# A nanobody interface with a DUF1499 domain-containing protein

The surface covered by the binder consisted of several strands of the target and an adjoining helix. It combined aromatic and aliphatic side chains with small polar residues and exposed arginines. The target was a DUF1499 domain-containing protein from Candidatus Scalindua sp., and the binder was a nanobody (VHH). All structures and binding outcomes were computed rather than measured.

Target sequence: MAINRRLVRSCCGRKNFFFETEKPIRKFQLPILERAGYTAPKNFYVAGIFYVRGHDVIATSSYGTTRISVHCHGADCENKLNEFEKVLEEAINTDKHPDSK

Starting nanobody sequence: QVQLQESGGGLVQAGGSLRLSCAASGSLSDLDPLTWYRQAPGKQREWVATMFPFGTLKYASSVEGRFTLSRDNAKNTVYLQMNSLKPEDTAVYYCNLYSDYGEYWGQGTQVTVSS

A model of the two together, with the target as the first chain:
């Protein structure tokens, strides 16, 4: 399953992207992101707000949607965004139904 | 280290308006979410609205269409404009900042809406 990455803004050493997914990000998938080092406040989770940050990456959206705004603000952003994309792809492709706890 | 100070609360009749302010002691990063919560007596604290990076604003369904977030970067202040207030909006309102260095809370401002 591919994630489409589109550059939205590039200014002052900041790059913002939309990562567009073929499946929505869902709440039960958050632990996959957390195990990879992307932290989410509990209050945002309860409110249905997808927000994570880690490894100089910040991503925000709403659970149940397919467009995620992503920002990287450190050095080596190409690799950091690639690693986030891999973890995001793993998360959106993980289904609780057959193997979930 | 950021300190947050809420202001603008008070007593207002139903249907009225108030504007709350959350002023920060330093520069507010537009990468750090700033959130309003409220807590009524005897109830758990409830999420009201969040200003997210990239200009995204989110509101609880109970306030959407009535409350509006805005920011004045020169004053390091985020505002919550509250219109069409209802008695159920009565609560202490807190602002919260979530950053790489931790989570910061203001002391709260009381909003009381009389019928």
């Amino acid at each position: 399953m591919a994630i489409n990455r589109r550059l939205v803004r590039s200014c002052c050493g900041r790059k913002n992207f939309f990562f567009e997914t073929e499946k929505p990000i869902r709440k039960f998938q958050l632990p996959i992101l957390e195990r990879a080092g992307y932290t989410a406040p509990k209050n945002f989770y309860v409110a249905g707000i997808f927000y994570v940050r880690g490894h100089d990456v910040i991503a925000t959206s709403s659970y149940g949607t397919t467009r995620i705004s992503v920002h990287c603000h450190g050095a080596d952003c190409e690799n950091k965004l690639n690693e986030f994309e891999k973890v995001l792809e793993e998360a959106i492709n993980t289904d609780k139904h057959p193997d979930s706890k | 280290q950021v300190q947050l100070q809420e202001s603008g609360g008070g007593l207002v009749q139903a249907g009225g308006s108030l504007r709350l302010s959350c002023a920060a002691s330093g520069s507010l990063s537009d990468l750090d979410p700033l959130t309003w919560y409220r807590q009524a007596p005897g109830k758990q604290r409830e999420w009201v609205a969040t200003m997210f990076p990239f200009g995204t604003l989110k509101y609880a369904s109970s306030v959407e269409g009535r409350f509006t977030l805005s920011r004045d970067n020169a004053k390091n202040t985020v505002y919550l404009q509250m219109n069409s207030l209802k008695p159920e909006d009565t609560a202490v309102y807190y602002c919260n900042l979530y950053s790489d260095y931790g989570e910061y809370w203001g002391q709260g401002t009381q909003v009381t809406v009389s019928s």

Residues are numbered sequentially along each chain, without an antibody numbering scheme. Every edit was made in the binder, and each variant was compared with the parent sequence, meaning the best design up to that point.

In the starting model, binder Pro33 (CDR1), Trp47 (framework) and Phe52 (CDR2) together covered target Phe44, Ala47, Ile49 and Tyr51. Binder Asp30 formed a salt bridge with target Arg14, while binder Asp32 and Asp100 both paired with target Arg53.

## CDR2 and the target's strands

The affinity of the variant combining Leu31Ser, Phe54Leu, Asp100Gln and Glu103Leu was estimated to be lower than that of the parent sequence. Binder Leu31 had rested against target Ile58 and His71, and binder Phe54 against target Asn16, Thr60, Ser69 and His71. In CDR3, Asp100 had supplied a salt bridge, while Glu103 only grazed target Asn43. No reliable pose emerged, and the loss could not be assigned to any one edit.

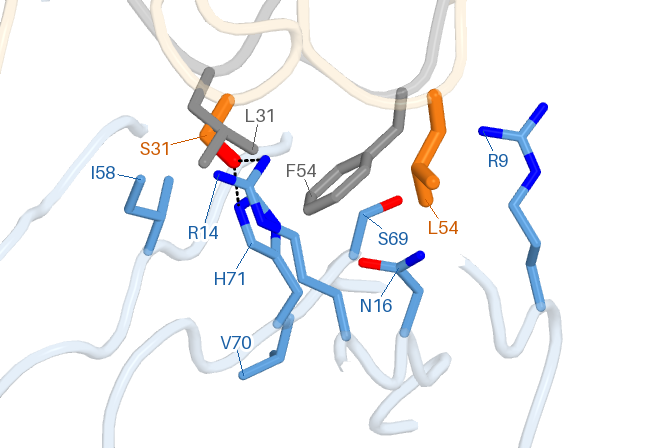
Phe54Leu and Leu31Ser near target Asn16, Ile58 and His71, with old side chains in gray, new ones in orange and target residues in blue. Here and below, any dashes link polar atoms that lie close in one sampled model; the discussion ignores those that don't recur across predictions.

Phe54Thr appeared to leave predicted binding about the same. The threonine gave up the ring's contacts with target Asn16 and His71, but met Ile58 and Val70 and hydrogen-bonded to Thr60. Binder Thr56 also gained a hydrogen bond to that target threonine. Polar contacts may thus have compensated for the missing ring, but the edit was not retained.

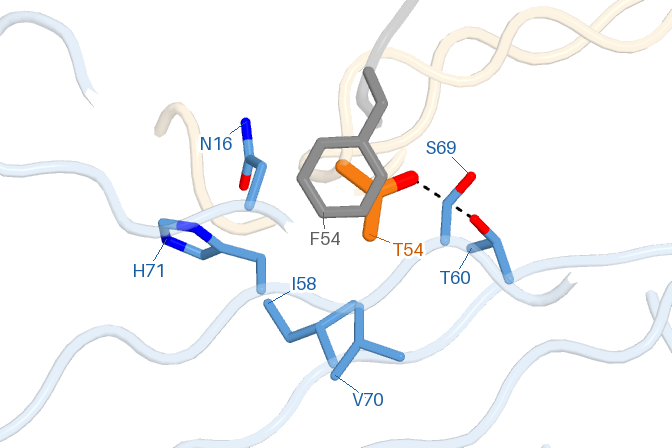
Phe54Thr beside target Asn16, Ile58, Thr60, Ser69 and His71.

With Phe54Leu and Lys58Met, the interface was predicted to bind better. Binder Leu54 still touched target Asn16 and His71 and added a backbone hydrogen bond to Arg9. Further along CDR2, Met58 exchanged the lysine's hydrogen bond to target Ser62 for packing against Ile49 and Ser61, a plausible fit for a flexible nonpolar side chain. The two contributions were not separated, and both edits entered the parent sequence.

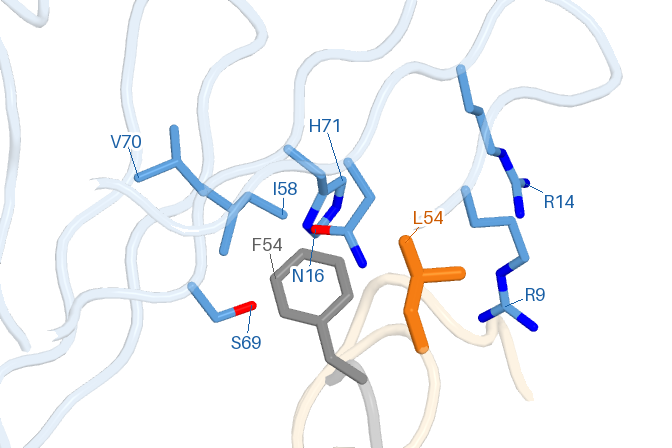
Phe54Leu beside target Arg9, Asn16 and His71.

## The hydrophobic patch around target Phe44 and Tyr51

The Phe52Ile and Tyr98His variant had a lower estimated affinity than the parent sequence. Binder Phe52 had spanned target Phe44, Ile49, Tyr51 and Thr60, and Tyr98 in CDR3 had lain against target Pro41. Both replacements were smaller and may have left gaps, although the variant could not be placed reliably enough to tell.

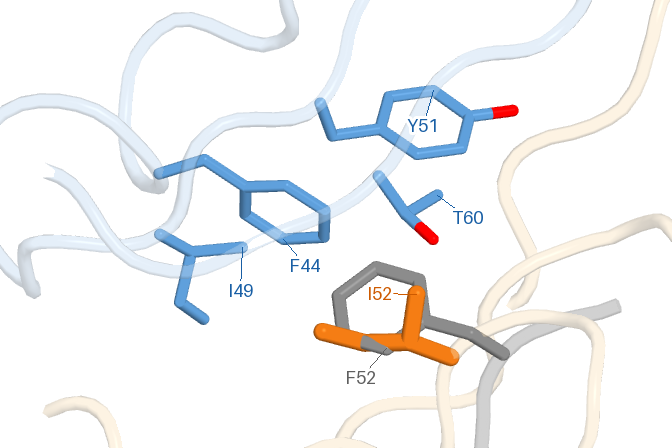
Phe52Ile with target Phe44, Ile49, Tyr51 and Thr60.

Together, Phe52Ile, Pro53Asn, Met58Gln and Asp100Gln seemed to hurt binding in the model. Binder Ile52 reached only target Tyr51 and Thr60, and Asn53 lost the proline's contact with target Ile58. Binder Gln58 stayed against target Ile49 and hydrogen-bonded to Ser62, but Gln100 could not form the salt bridge to Arg53. The combined loss of nonpolar packing and charge pairing offered a likely explanation.

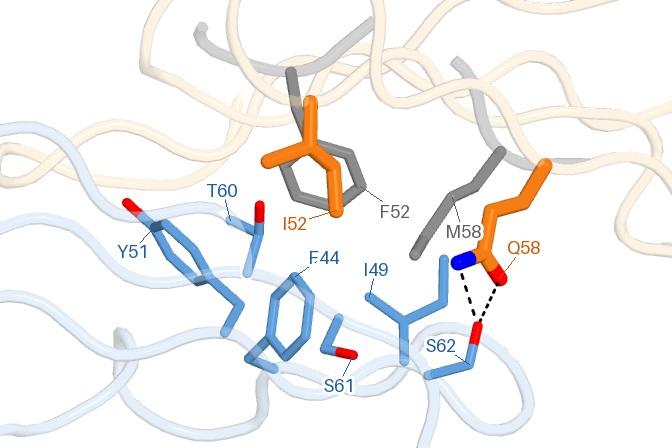
Phe52Ile and Met58Gln with target Phe44, Ile49, Tyr51 and Ser62.

For Phe52Ile alone, the modelled interface bound worse. The isoleucine only brushed target Phe44, Ile49 and Thr60, despite neighboring binder residues Leu31 and Pro53 gaining contacts with target Tyr51. In this parent sequence, the shorter, branched side chain apparently could not cover the patch as the ring had.

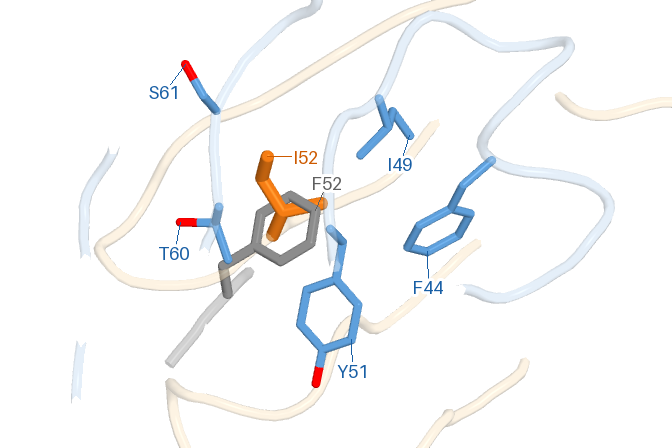
Phe52Ile among target Phe44, Ile49, Tyr51 and Thr60.

## CDR1 and CDR3 around target Tyr51 and Arg53

Affinity was estimated to be far lower for the variant carrying Asp32Glu, Pro33Tyr, Thr56Val and Asp100Tyr. The edits altered both binder partners of target Arg53 and put a bulky ring where binder Pro33 had fitted against target Phe44 and Tyr51. Binder Thr56 had made only marginal contact. Crowding and lost charge were possible causes, but there was no dependable pose to confirm either.

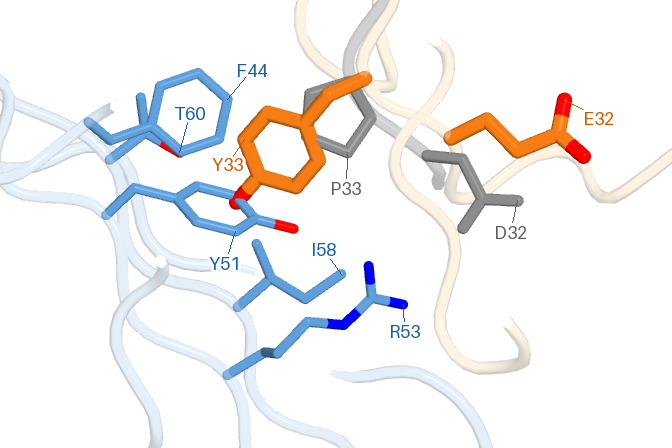
Pro33Tyr and Asp32Glu near target Phe44, Tyr51 and Arg53, with the variant laid onto the parent's pose.

Asp100Asn appeared neutral for predicted binding. The uncharged amide lost the salt bridge to target Arg53, while binder Leu31 gained a backbone hydrogen bond to that arginine and moved off target His71. The salt bridge therefore seemed dispensable in this setting, perhaps because the arginine had other partners. The parent sequence was kept.

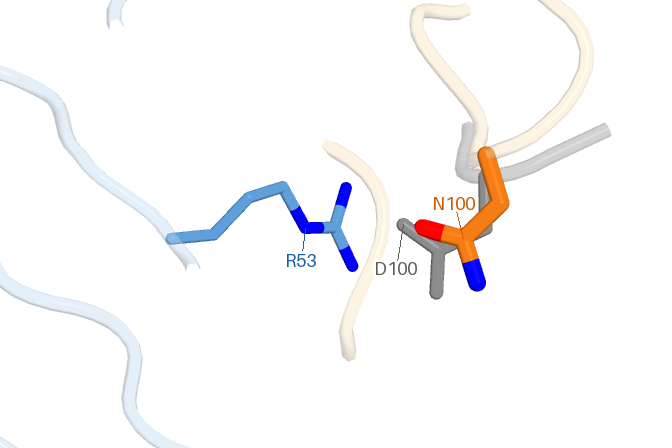
Asp100Asn beside target Arg53.

With Pro33Val, Phe52Ile, Met58Lys and Tyr98His, the interface was computed to bind better, and this variant became the parent sequence. Binder Val33 preserved the contacts with target Phe44 and Tyr51, Ile52 touched only Thr60, and the restored Lys58 lay against Ile49. Whereas binder Tyr98 had met only target Pro41, His98 also reached Ala40, Tyr51 and Arg53. It hydrogen-bonded to the tyrosine and made a backbone hydrogen bond with the arginine. Binder Glu103 settled against target Pro41, and binder Asp32 lost its salt bridge.

Phe52Ile and Tyr98His had been unfavorable as a pair, so their effect evidently depended on Val33, Lys58 or both.

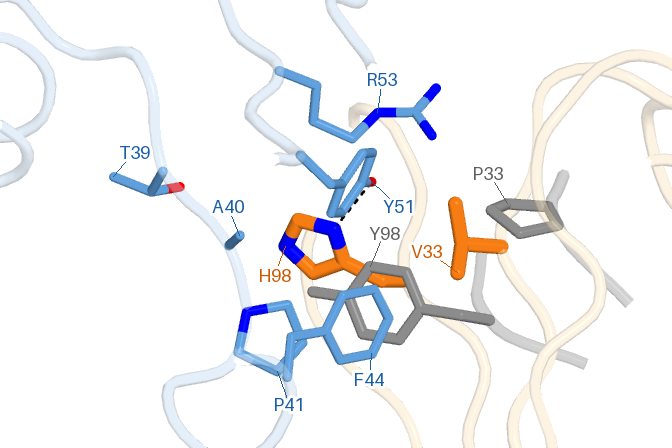
Tyr98His and Pro33Val with target Ala40, Pro41, Phe44, Tyr51 and Arg53.

## Contacts near target Thr60, Pro41 and Arg14

The estimated affinity of the Ile52Ser and Pro53Trp variant was far below that of the parent sequence. Binder Ile52 had leaned on target Thr60, with Pro53 lightly touching Ile58 and Thr60. No trustworthy pose was obtained. Serine removed nonpolar surface and tryptophan replaced a compact, rigid residue, so either could have disturbed CDR2.

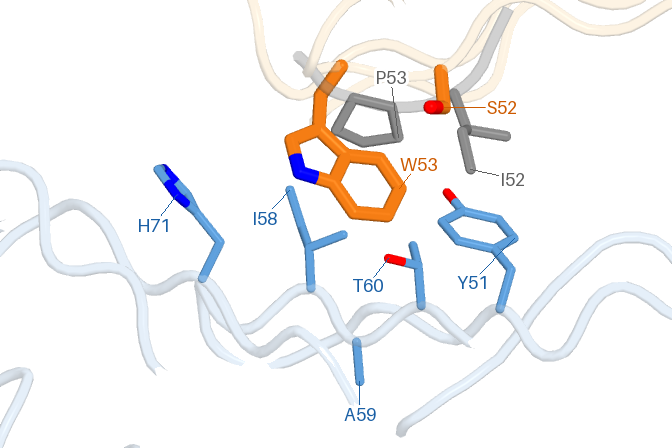
Pro53Trp and Ile52Ser near target Ile58 and Thr60, with the variant laid onto the parent's pose.

Glu103Gln seemed to hurt predicted binding severely. The glutamate had lain against target Pro41, whereas the glutamine only skimmed Lys42 and Asn43. Other contacts shifted, including loss of the backbone hydrogen bond between binder Leu31 and target Arg53. The negative charge may have helped position CDR3, but the glutamate had formed no salt bridge with the target, and the contacts did not explain so large an effect.

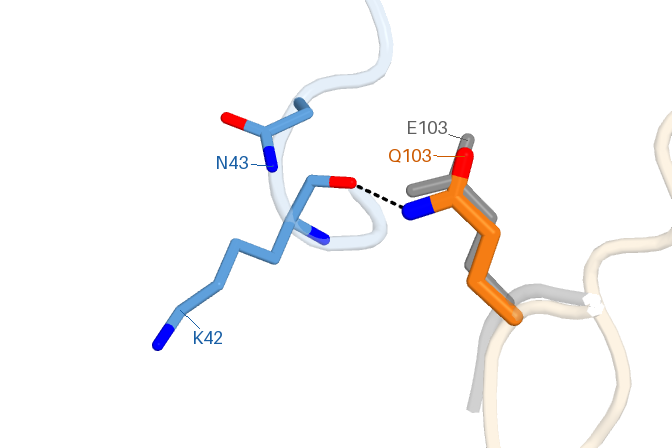
Glu103Gln near target Lys42 and Asn43, with the parent laid onto the new pose.

For Asp30Leu with Pro53Ile, the interface was predicted to bind far worse. Leucine could not replace the salt bridge from binder Asp30 to target Arg14, and isoleucine removed the proline's restraint on CDR2 near target Ile58 and Thr60. The variant's placement was uncertain, leaving both explanations open.

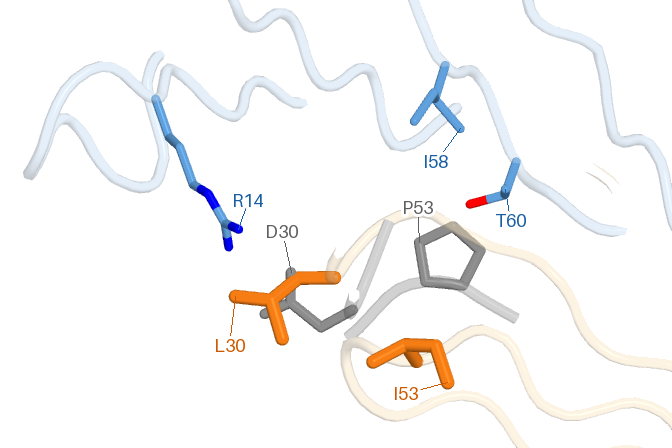
Asp30Leu and Pro53Ile near target Arg14, Ile58 and Thr60, with the variant laid onto the parent's pose.

A much lower affinity was estimated for the combination of Asp30Glu, Ile52Pro, Leu54Ile and Asp100Gly. Glu30 preserved the charge that had faced target Arg14, and binder Leu54 had been only loosely engaged. However, Gly100 removed a salt bridge to target Arg53 and a hydrogen bond to His73, while Pro52 may have distorted CDR2. The model gave no reliable arrangement in which to distinguish these effects.

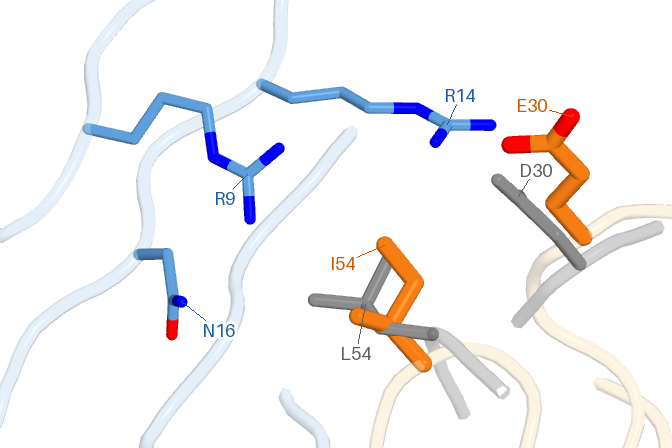
Leu54Ile and Asp30Glu near target Arg9, Arg14 and Asn16, with the variant laid onto the parent's pose.

Ile52Thr on its own appeared to weaken computed binding sharply, and it yielded no credible pose. Threonine kept the branched shape but was smaller and more polar. Although binder Ile52 had contacted only target Thr60, the result suggested that its nonpolar bulk mattered, possibly in supporting the loop.

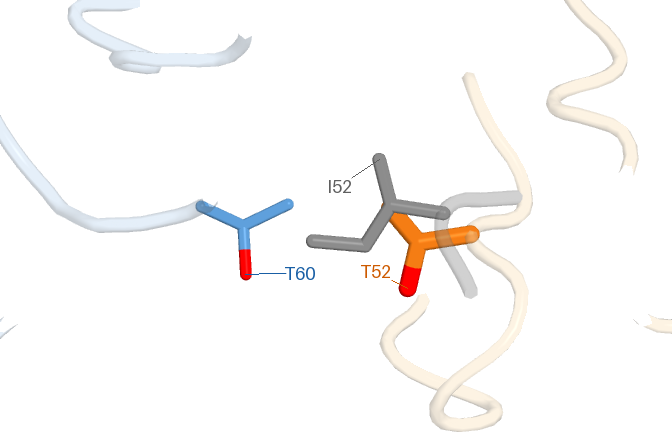
Ile52Thr beside target Thr60, with the variant laid onto the parent's pose.

## CDR3 along target Pro41, Tyr51 and Arg53

With Asp32Ser and His98Gln, the modelled interface bound far worse. Binder Asp32 had retained only slight contact with target Arg53, whereas His98 had engaged target Ala40, Pro41, Tyr51 and Arg53. Glutamine can hydrogen-bond but lacks a flat ring, making that edit the likelier cause. This remained an inference, since the edits were paired and the pose was unresolved.

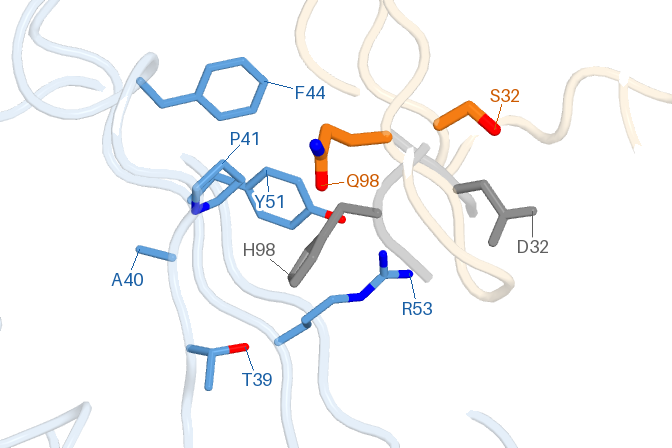
His98Gln and Asp32Ser with target Ala40, Pro41, Tyr51 and Arg53.

The affinity of the Ser99Asp and Glu103Asp variant was estimated to be far lower than that of the parent sequence. Binder Asp99, like the serine, only grazed target Arg53 and gained no salt bridge. The shorter Asp103 lost the contact with target Pro41. Charge alone may therefore have been insufficient at binder position 103, although the added acid at 99 could also have contributed.

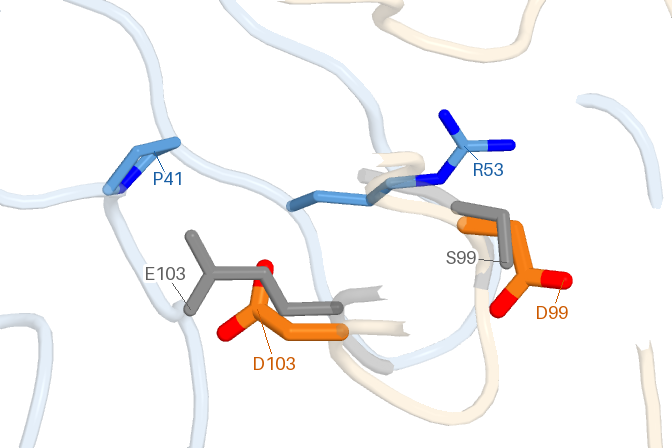
Glu103Asp and Ser99Asp with target Pro41 and Arg53.

The reversion His98Tyr seemed to hurt predicted binding greatly. The tyrosine touched the same target residues and added a hydrogen bond to Thr39, but the hydrogen bond to target Tyr51 disappeared, as did the contact between binder Glu103 and target Pro41. This single edit supported histidine in this background, perhaps because its smaller ring placed a polar nitrogen suitably without displacing its neighbors.

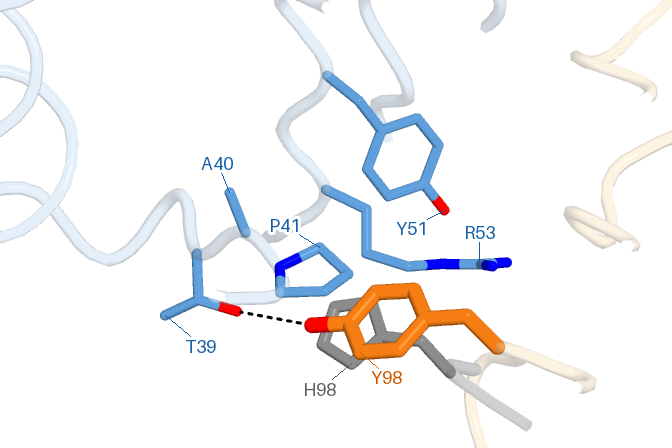
His98Tyr with target Thr39, Pro41, Tyr51 and Arg53.

## The CDR2 tip near target Arg9 and Arg14

For Leu54Gly, the interface was predicted to bind better, and the edit was retained. The leucine had only brushed target Arg9, Arg14 and Asn16, and the glycine made no persistent contact, but the binder shifted on the target. Binder Ser29 gained a hydrogen bond to target Arg14, and binder Asp30 switched its salt bridge from Arg14 to Arg9. Binder Leu31 left target Ile58 and Arg53 and reached Asn16, while binder Thr50 met target Ile49. Removing the side chain, or loosening the backbone, may have allowed this seating.

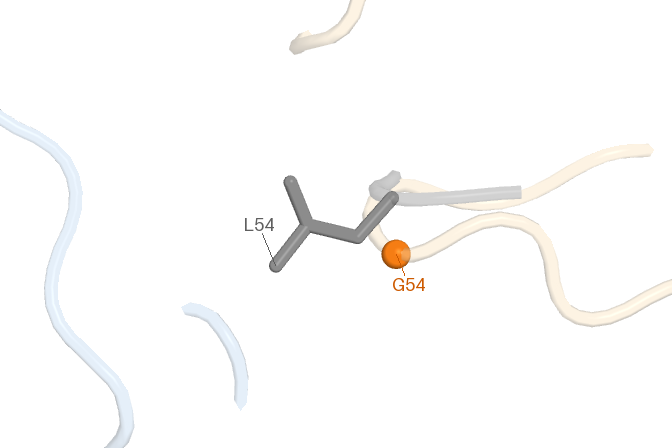
Leu54Gly with the parent laid onto the new pose and no target residue close enough to be drawn.

## The complex and the target's preferences

The Leu54Gly variant was the best design overall. It differed from the start by Pro33Val, Phe52Ile, Phe54Gly and Tyr98His, and its predicted binding was far better, although the modelled interface was only moderately certain.

Final nanobody sequence: QVQLQESGGGLVQAGGSLRLSCAASGSLSDLDVLTWYRQAPGKQREWVATMIPGGTLKYASSVEGRFTLSRDNAKNTVYLQMNSLKPEDTAVYYCNLHSDYGEYWGQGTQVTVSS

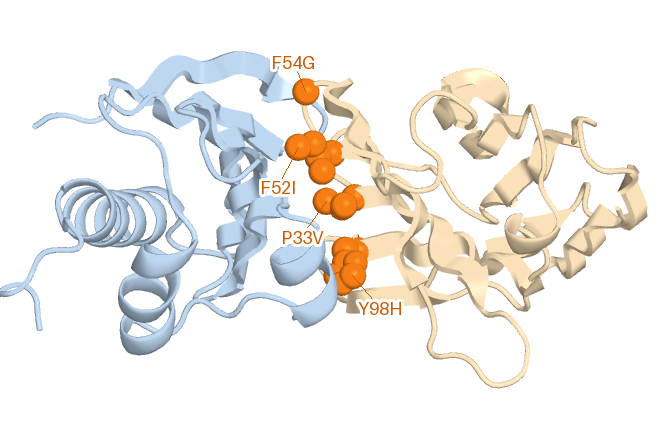
The whole final complex, with the target in pale blue, the binder in pale orange and side chains that differ from the start as orange spheres.

The predictions favored covering target Phe44 and Tyr51 with a compact nonpolar residue and a small polar ring, here binder Val33 and His98. Binder Trp47, Thr50 and Lys58 covered target Ile49, although the first two were never varied. Against target Thr60, the preferred design kept nonpolar Ile52 and rigid Pro53, with isoleucine succeeding phenylalanine only alongside other edits. Binder position 54 needed no side chain in this background.

Acidic and polar binder residues met the target's arginines. In the final model, binder Asp30 paired with target Arg9, and binder Asp100 with target Arg14, while binder residues 99 and 100 held target Arg53 through backbone hydrogen bonds. These pairings moved with the pose, and not every salt bridge appeared essential. Glutamate was favored at binder position 103 for reasons the contacts left unclear.

Once Val33, Ile52 and His98 were in place, the predictions argued most directly against threonine at binder position 52, tyrosine at 98 and glutamine at 103. Bulky residues at 33 or 53 and loss of the acid at 30 were disfavored less conclusively, having been tested only in combination with other edits.